# Side-chain replacements in an antibody against HxlR

The target is the bacterial HTH-type transcriptional activator HxlR.

Target sequence: MDRTMILDAYDPQCPIRNILARMSDKWSLLVIYTLSQIEKMRFGDLRRAIPDISQKMLTVTLRTLEEDGFVTRTIYPEVPPRVEYALTIRAHSLLPHIQSLIVWAKENMEPIICDRKKAAGGKR

Starting antibody Fv, numbered sequentially along its heavy (H:) and light (L:) chains: VH: QVQLVQSGAEVKKPGASVKVSCKASGYTFTRYSIHWVRQAPGQGLEWMGRIWTVSGYTKYAPRLQDRVTMTRDTSTSTVYMELSSLRSEDTAVYYCARLLQLGRNDYWGQGTTVTVSS VL: DVVMTQSPLSLPVTLGQPASISCKSSQSLDEFFPFGSLHWFQQRPGQSPRRLIYKASNRASGVPDRFSGSGSGTDFTLKISRVEAEDVGVYYCMQLDLLTATFGQGTRLEIK

The predicted pose of the binder on its target:
Amino acid sequence: MDRTMILDAYDPQCPIRNILARMSDKWSLLVIYTLSQIEKMRFGDLRRAIPDISQKMLTVTLRTLEEDGFVTRTIYPEVPPRVEYALTIRAHSLLPHIQSLIVWAKENMEPIICDRKKAAGGKR
Amino acid sequence: QVQLVQSGAEVKKPGASVKVSCKASGYTFTRYSIHWVRQAPGQGLEWMGRIWTVSGYTKYAPRLQDRVTMTRDTSTSTVYMELSSLRSEDTAVYYCARLLQLGRNDYWGQGTTVTVSS
Amino acid sequence: DVVMTQSPLSLPVTLGQPASISCKSSQSLDEFFPFGSLHWFQQRPGQSPRRLIYKASNRASGVPDRFSGSGSGTDFTLKISRVEAEDVGVYYCMQLDLLTATFGQGTRLEIK
């Protein structure tokens, strides 16, 4: 194994590490999932669909997703303007991977929790 | 009132292609994806695929992936399903449908009979 | 791929008697985000399908309360408390996840 390759993998500026960190947070995944079900939603619709998200956190989450090309923001010329959010093709391509991780997690949840309890009981 | 209206019946020869249209009305077309489902005579329902109407992203059943193409035209609120290299086993009624995981109701087109005969 | 298996495939029933249809999924389903969900459809002769039950146990609009759904995980059941003549048709369970849908084989309900 190349020593340089290992060190590059742990670089905090690694593009792959940064991408995974930005897209894998709970709020980003919830927004992506919600928009996969209702393809266009306003900010208020998203907030009602994710009731425990703060307005500030949803704003930051949508901005991050827009910056990374997962969400589009469209302004319709009305009075007042209507703003809607939708998934991009890039975001749709992520959905199978999200689903695979969740299916794996569901199938492994009970053994993982059981092992966690055994480990906690073994420590004093 | 939500409606999905499909194009008329088709008769095709083996090896040809067919393109079925499905026009949506009564709701915001770009808010919901459209599924295609077929049913051969005397047989059950077979899911063919799905198109997300905003993005145009598609997902197809693996058995049909090589031969099916779904497209949409947001200006006319219409989706299309094209099946190529037709075989006699493709004889079926083809439905478009708005199916929601979270919604209580679904909407189906009236069905389009495609007959493949030599 | 999720496989949906129905039983029985043919169900002759006397008018006024109960009917029960089983659906088994090859993968565990759950209404809880973001897993696949289980739905029931009715197709009367010569008609397009219509949804009877969404998310395992919830009746769609206009569906009589003699129809009920139950189950979770891999095992689901559709029940008709008293079969009426208008209930003749084919019943399908369907799994719907983030991307795809899968139908069971169908159960043909007939009045004997």

Every structure and binding effect described here is computed, not measured.

## H:Trp52 to His and H:Thr53 to Asn

H:Trp52 hydrogen-bonds to the target's Ser36 backbone and rests against Glu39 and His92, while H:Thr53 hydrogen-bonds to Glu39. True or false: His and Asn here would cost some predicted binding.

True, and the predicted loss is large, so the starting design remains the parent. No reliable pose emerges to explain it.

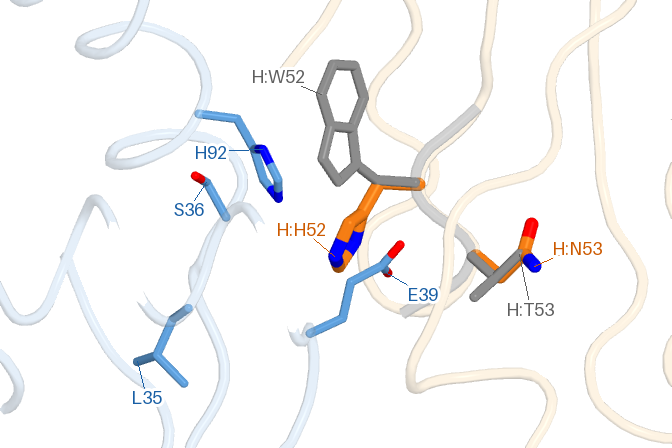
H:Trp52 to His and H:Thr53 to Asn, overlaid on the parent's pose near Ser36, Glu39 and His92, with old side chains gray, new ones orange and target residues blue. In every panel, a dashed line is a polar contact in that particular model; the text goes by what most predictions agree on, which may be fewer bonds.

## H:Arg31 to Ser and H:Trp52 to Ala

H:Arg31 touches Ile38, hydrogen-bonds to the Glu39 and Lys40 backbones and forms a salt bridge with Glu84. Does replacing it with Ser, while trimming H:Trp52 to Ala, leave binding unchanged?

No, predicted binding goes down, and the parent stays. The pose is uncertain, but these short side chains probably cannot replace the salt bridge or the ring's packing.

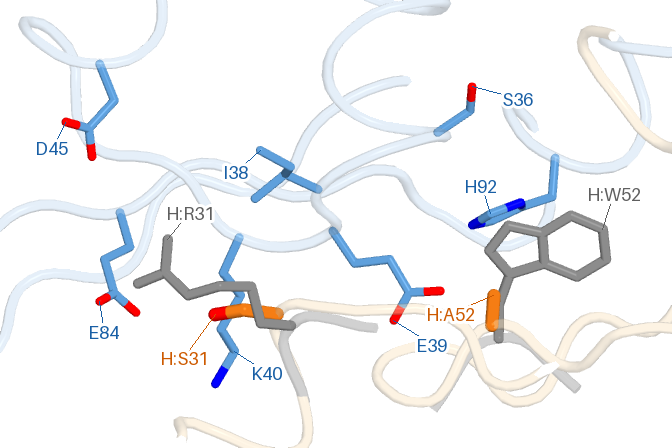
H:Arg31 to Ser and H:Trp52 to Ala, with target Ser36, Glu39, Glu84 and His92.

## H:Thr28 to Asp and H:Gln101 to Asn

H:Thr28 has no lasting target contact, and H:Gln101 hydrogen-bonds to Tyr33. What happens to binding with Asp and Asn in their places?

It is predicted to improve, and this candidate becomes the parent. H:Asp28 forms a salt bridge with Lys40, while H:Asn101 only grazes Gln37. The new charge pair plausibly outweighs the lost hydrogen bond.

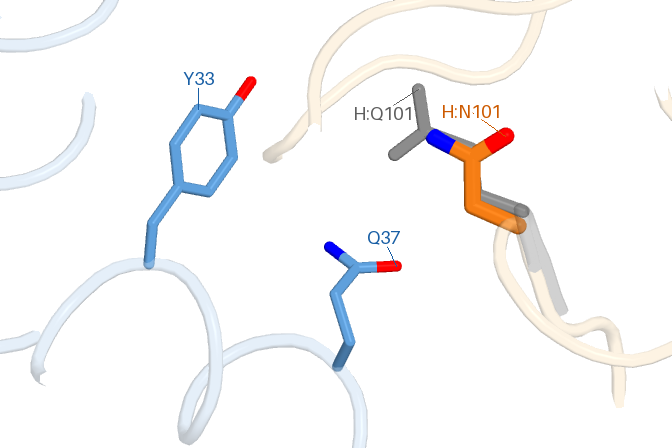
H:Gln101 to Asn, with target Tyr33 and Gln37.

## H:Ser55 to Thr and H:Leu102 to Thr

H:Ser55 touches Ile89 and hydrogen-bonds to His92, while H:Leu102 brushes Gln37. True or false: with Thr at both positions, the candidate is predicted to bind less tightly than the parent.

False; it is predicted to bind more tightly, and both replacements carry forward. H:Thr55 keeps the hydrogen bond and nestles against Thr88, Ile89 and His92, while H:Thr102 makes no stable contact. The added methyl at H:55 may improve packing without sacrificing the hydroxyl.

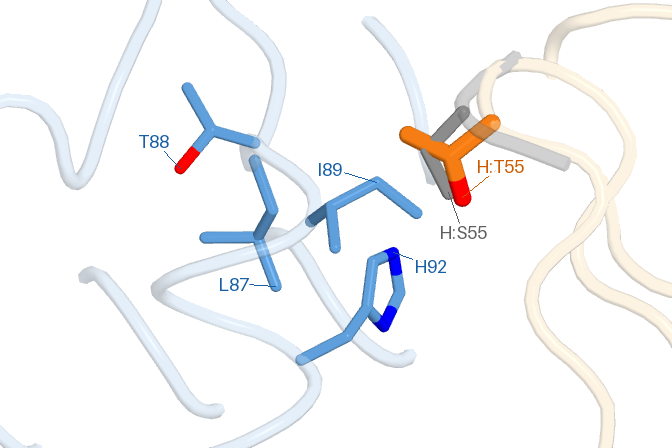
H:Ser55 to Thr, with target Thr88, Ile89 and His92.

## H:Val54 to Gly and L:Pro34 to Met

H:Val54 lies against Glu39 and Lys40, with a backbone hydrogen bond to Glu39. L:Pro34 meets Tyr33 through packing and a backbone hydrogen bond. True or false: Gly and Met here change binding very little.

False; modelled binding deteriorates, and the parent stands. H:Gly54 keeps only its backbone bond, L:Met34 keeps only its packing, and H:Thr53 loses a hydrogen bond to Glu39. Glycine's flexibility may loosen the loop holding that glutamate.

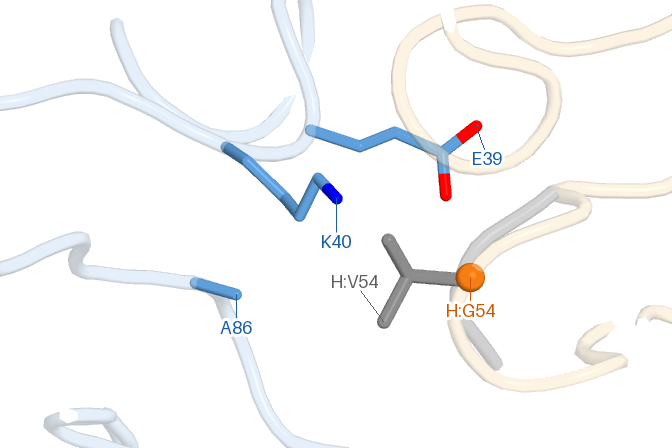
H:Val54 to Gly, with target Glu39 and Lys40.

## H:Thr55 to Tyr and L:Asp30 to Glu

H:Thr55 sits against Thr88, Ile89 and its hydrogen-bond partner His92, while L:Asp30 now just reaches Lys106. Is binding lost with Tyr and Glu?

Yes, predicted binding declines, and neither is kept. H:Tyr55 still touches Thr88 and Ile89 but loses His92, and L:Glu30 meets Met109. Tyrosine probably carries its hydroxyl too far out for the histidine.

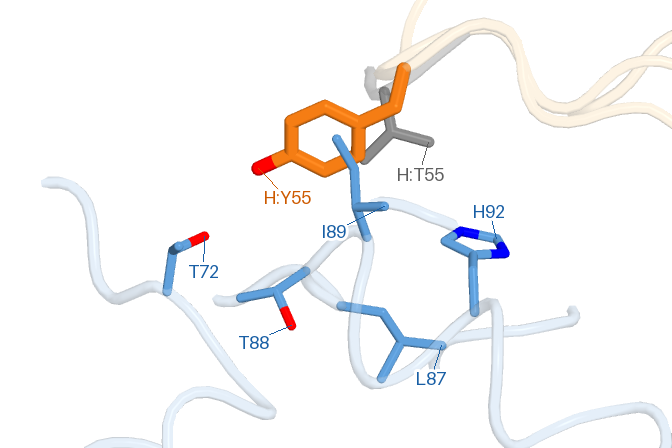
H:Thr55 to Tyr, with target Thr88, Ile89 and His92.

## H:Arg31 to Lys and L:Asp97 to Ser

H:Arg31 holds the Ile38 to Lys40 loop and pairs with Glu84, despite the nearby positive Arg82. L:Asp97 leans on Gln99. True or false: Lys and Ser here would cost some binding.

True, predicted binding drops, and the parent stays. H:Lys31 retains Ile38 and Glu39 but loses the salt bridge and the bond to Lys40, while L:Ser97 scarcely reaches Gln99. Positive charge alone seems unable to reproduce the contacts of arginine's forked tip.

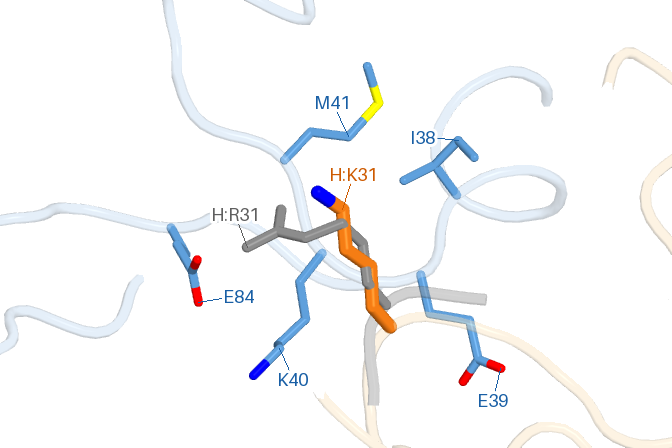
H:Arg31 to Lys, with target Ile38, Glu39, Lys40 and Glu84.

## H:Tyr32 to Ala and H:Thr53 to Ser

H:Tyr32 covers Ile38, and H:Thr53 hydrogen-bonds to Glu39 through backbone and side chain. Do Ala and Ser leave binding unchanged?

No, computed binding falls sharply, and the candidate is set aside. It has no dependable pose. Since serine retains a hydroxyl, the missing tyrosine ring or threonine methyl may be responsible.

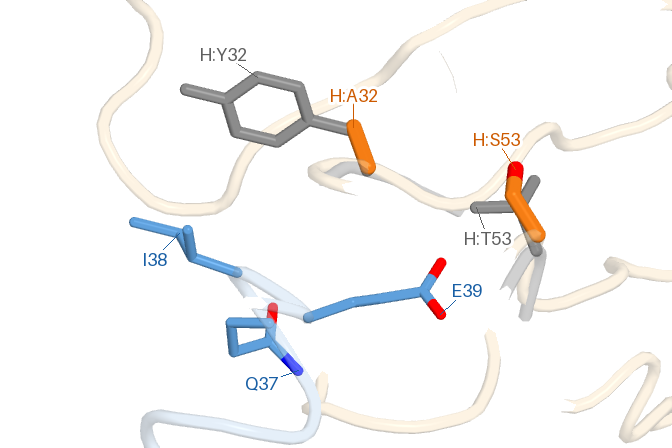
H:Tyr32 to Ala and H:Thr53 to Ser, overlaid on the parent's pose near target Ile38 and Glu39.

## H:Arg31 to Asp and H:Thr53 to Lys

Both old side chains engage target carboxylates, H:Arg31 at Glu84 and H:Thr53 at Glu39. What happens to binding with Asp and Lys?

Predicted binding gets weaker, so the parent remains. Each new residue keeps only a backbone hydrogen bond with Glu39. Aspartate is probably unwelcome near Glu84, and lysine, despite its complementary charge, may be too long to replace threonine's hydroxyl.

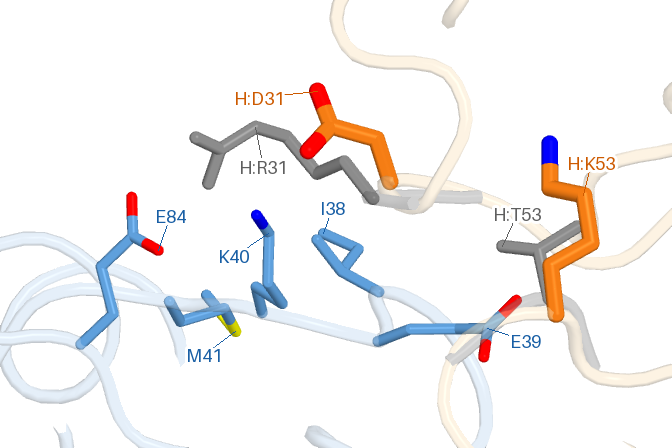
H:Arg31 to Asp and H:Thr53 to Lys, with target Glu39, Lys40 and Glu84.

## L:Phe32 to Leu and L:Leu99 to Ser

L:Phe32 has no consistent target contact, whereas L:Leu99 rests on Leu95 and Pro96. True or false: the candidate with Leu and Ser is predicted to bind less tightly than the parent.

True, it is predicted to bind far less tightly and is dropped. L:Leu32 gains no contact, L:Ser99 merely skims Leu95, Pro96 and Gln99, and H:Thr55 loses its His92 hydrogen bond. A small polar residue likely covers this hydrophobic patch poorly, though L:Phe32 could matter for loop shape.

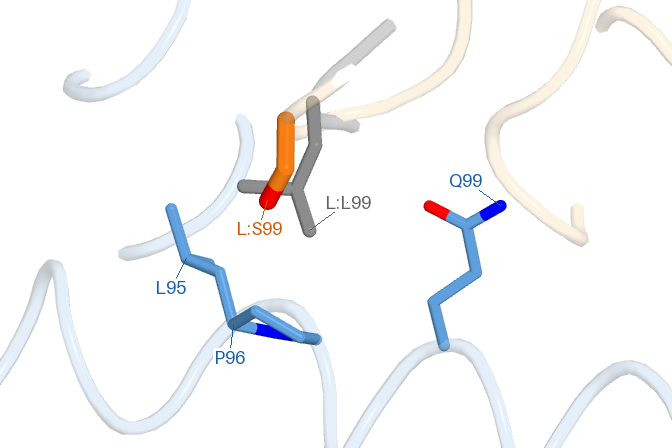
L:Leu99 to Ser, with target Leu95, Pro96 and Gln99.

## H:Val54 to Leu and H:Thr102 to Leu

H:Val54 contacts Glu39 and Lys40, while H:Thr102 has no regular target partner. True or false: Leu at both positions changes binding very little.

False; predicted binding improves, making this the parent. H:Leu54 preserves valine's contacts, and H:Leu102 settles against Ile38. H:Arg31 now also touches Lys40 despite their like charges, while H:Thr55 leaves Thr88. Fuller nonpolar packing around the target loop may explain the gain, though neither leucine is tested alone.

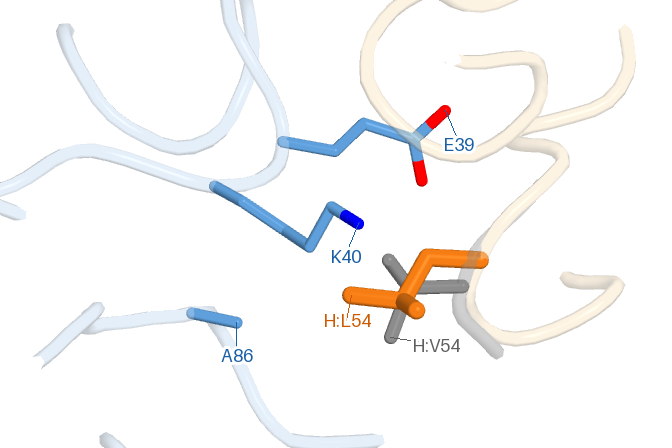
H:Val54 to Leu, with target Glu39, Lys40 and Ala86.

## H:Asp28 to Thr and L:Pro34 to Phe

H:Asp28 pairs with Lys40, and L:Pro34 has no persistent contact in this parent. Is binding lost with Thr and Phe?

Yes, predicted binding declines steeply, and the parent stays. H:Thr28 only brushes Lys40. L:Phe34 reaches Leu30, but L:Phe35 shifts from Tyr33 to Lys106 and L:Gln27 leaves Val103. Both the broken salt bridge and the rearranged light-chain contacts could contribute.

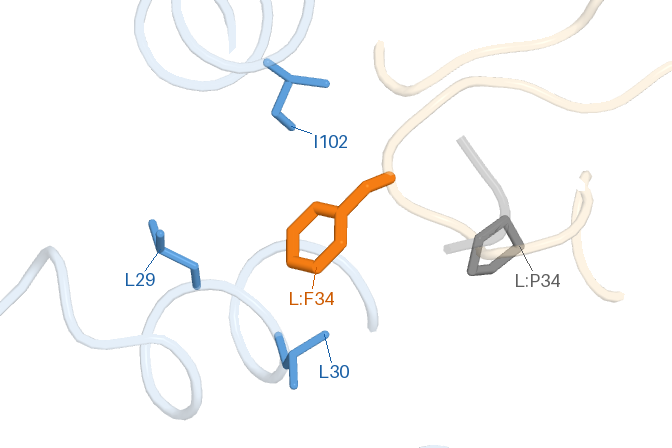
L:Pro34 to Phe near target Leu29, Leu30 and Ile102, with the parent overlaid on the candidate's pose.

## H:Asp28 to Ala and H:Leu54 to Tyr

H:Asp28 meets the charge of Lys40, while H:Leu54 lies along Glu39 and Lys40. True or false: Ala and Tyr here would cost some binding.

True, the predicted cost is large, and neither carries forward. H:Ala28 loses the salt bridge. H:Tyr54 adds contact with Ala86, but H:Thr53 loses a Glu39 hydrogen bond and H:Arg31 stops packing against Lys40. The bulky ring may disturb its neighbours, compounding the missing charge.

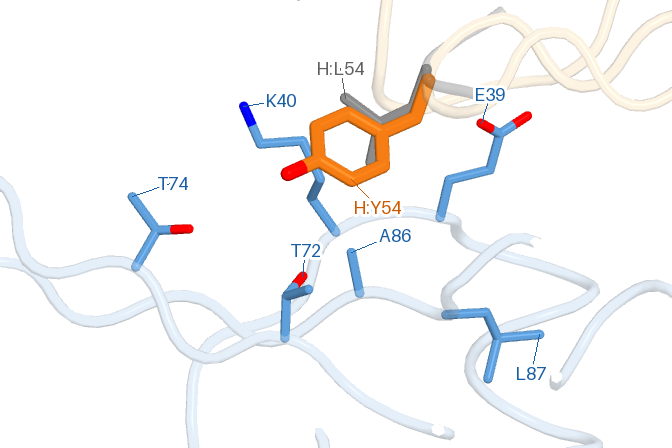
H:Leu54 to Tyr, with target Glu39, Lys40 and Ala86.

## H:Ser33 to Lys and L:Ser28 to Tyr

Both serines make backbone hydrogen bonds, H:Ser33 to Glu39 and L:Ser28 to Lys106. Do Lys and Tyr leave binding unchanged?

No, modelled binding goes down greatly, and the parent is retained. H:Lys33 keeps its bond, packs against Glu39 and adds bonds to the Ser36 and Gln37 backbones. L:Tyr28 trades Lys106 for Met109, and other light-chain contacts shift. The contacts do not clearly explain so large a loss, although crowding is possible.

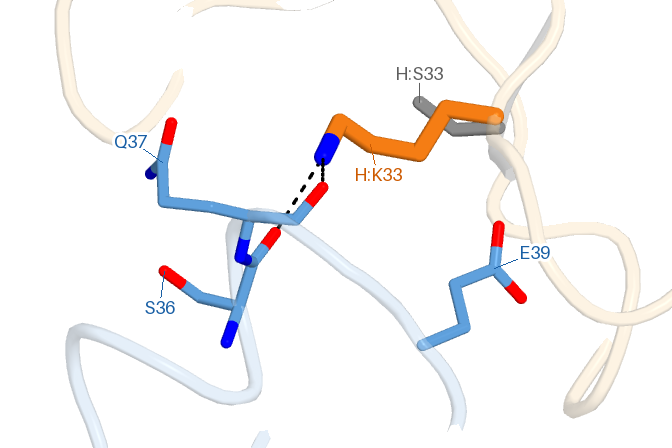
H:Ser33 to Lys, with target Ser36, Gln37 and Glu39.

## What HxlR wants from a binder

The best design combines H:Thr28 to Asp, H:Val54 to Leu, H:Ser55 to Thr and H:Gln101 to Asn, with H:Leu102 as at the start. Its predicted binding is far better than the starting design's, and its interface is modelled with moderate confidence.

Its sequence: VH: QVQLVQSGAEVKKPGASVKVSCKASGYDFTRYSIHWVRQAPGQGLEWMGRIWTLTGYTKYAPRLQDRVTMTRDTSTSTVYMELSSLRSEDTAVYYCARLLNLGRNDYWGQGTTVTVSS VL: DVVMTQSPLSLPVTLGQPASISCKSSQSLDEFFPFGSLHWFQQRPGQSPRRLIYKASNRASGVPDRFSGSGSGTDFTLKISRVEAEDVGVYYCMQLDLLTATFGQGTRLEIK

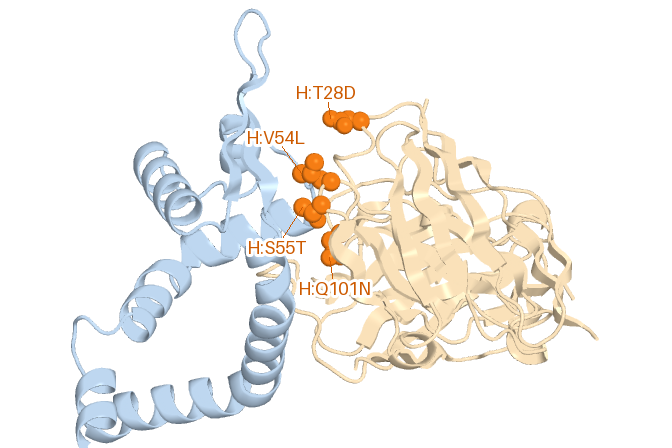
The whole final complex, with the target pale blue, the binder pale orange and side chains that differ from the start as orange spheres.

Because replacements come in pairs, preferences at single positions are inferences. Around the target's Ile38 to Lys40 loop, the predictions favor Asp at H:28 for Lys40, Arg at H:31 for the loop backbone and Glu84, and compact H:Ser33 and H:Thr53 for Glu39. Packing comes from aromatic H:Tyr32 and H:Trp52 and a medium aliphatic residue at H:54.

Along the target's helical surface, they favor a small hydroxyl-bearing Thr at H:55 for His92 and a hydrophobic Leu at L:99 for Leu95 and Pro96. They disfavor candidates that break either salt bridge, shrink the packing residues, or put long or aromatic side chains at H:33, H:54 or H:55, even when new contacts appear.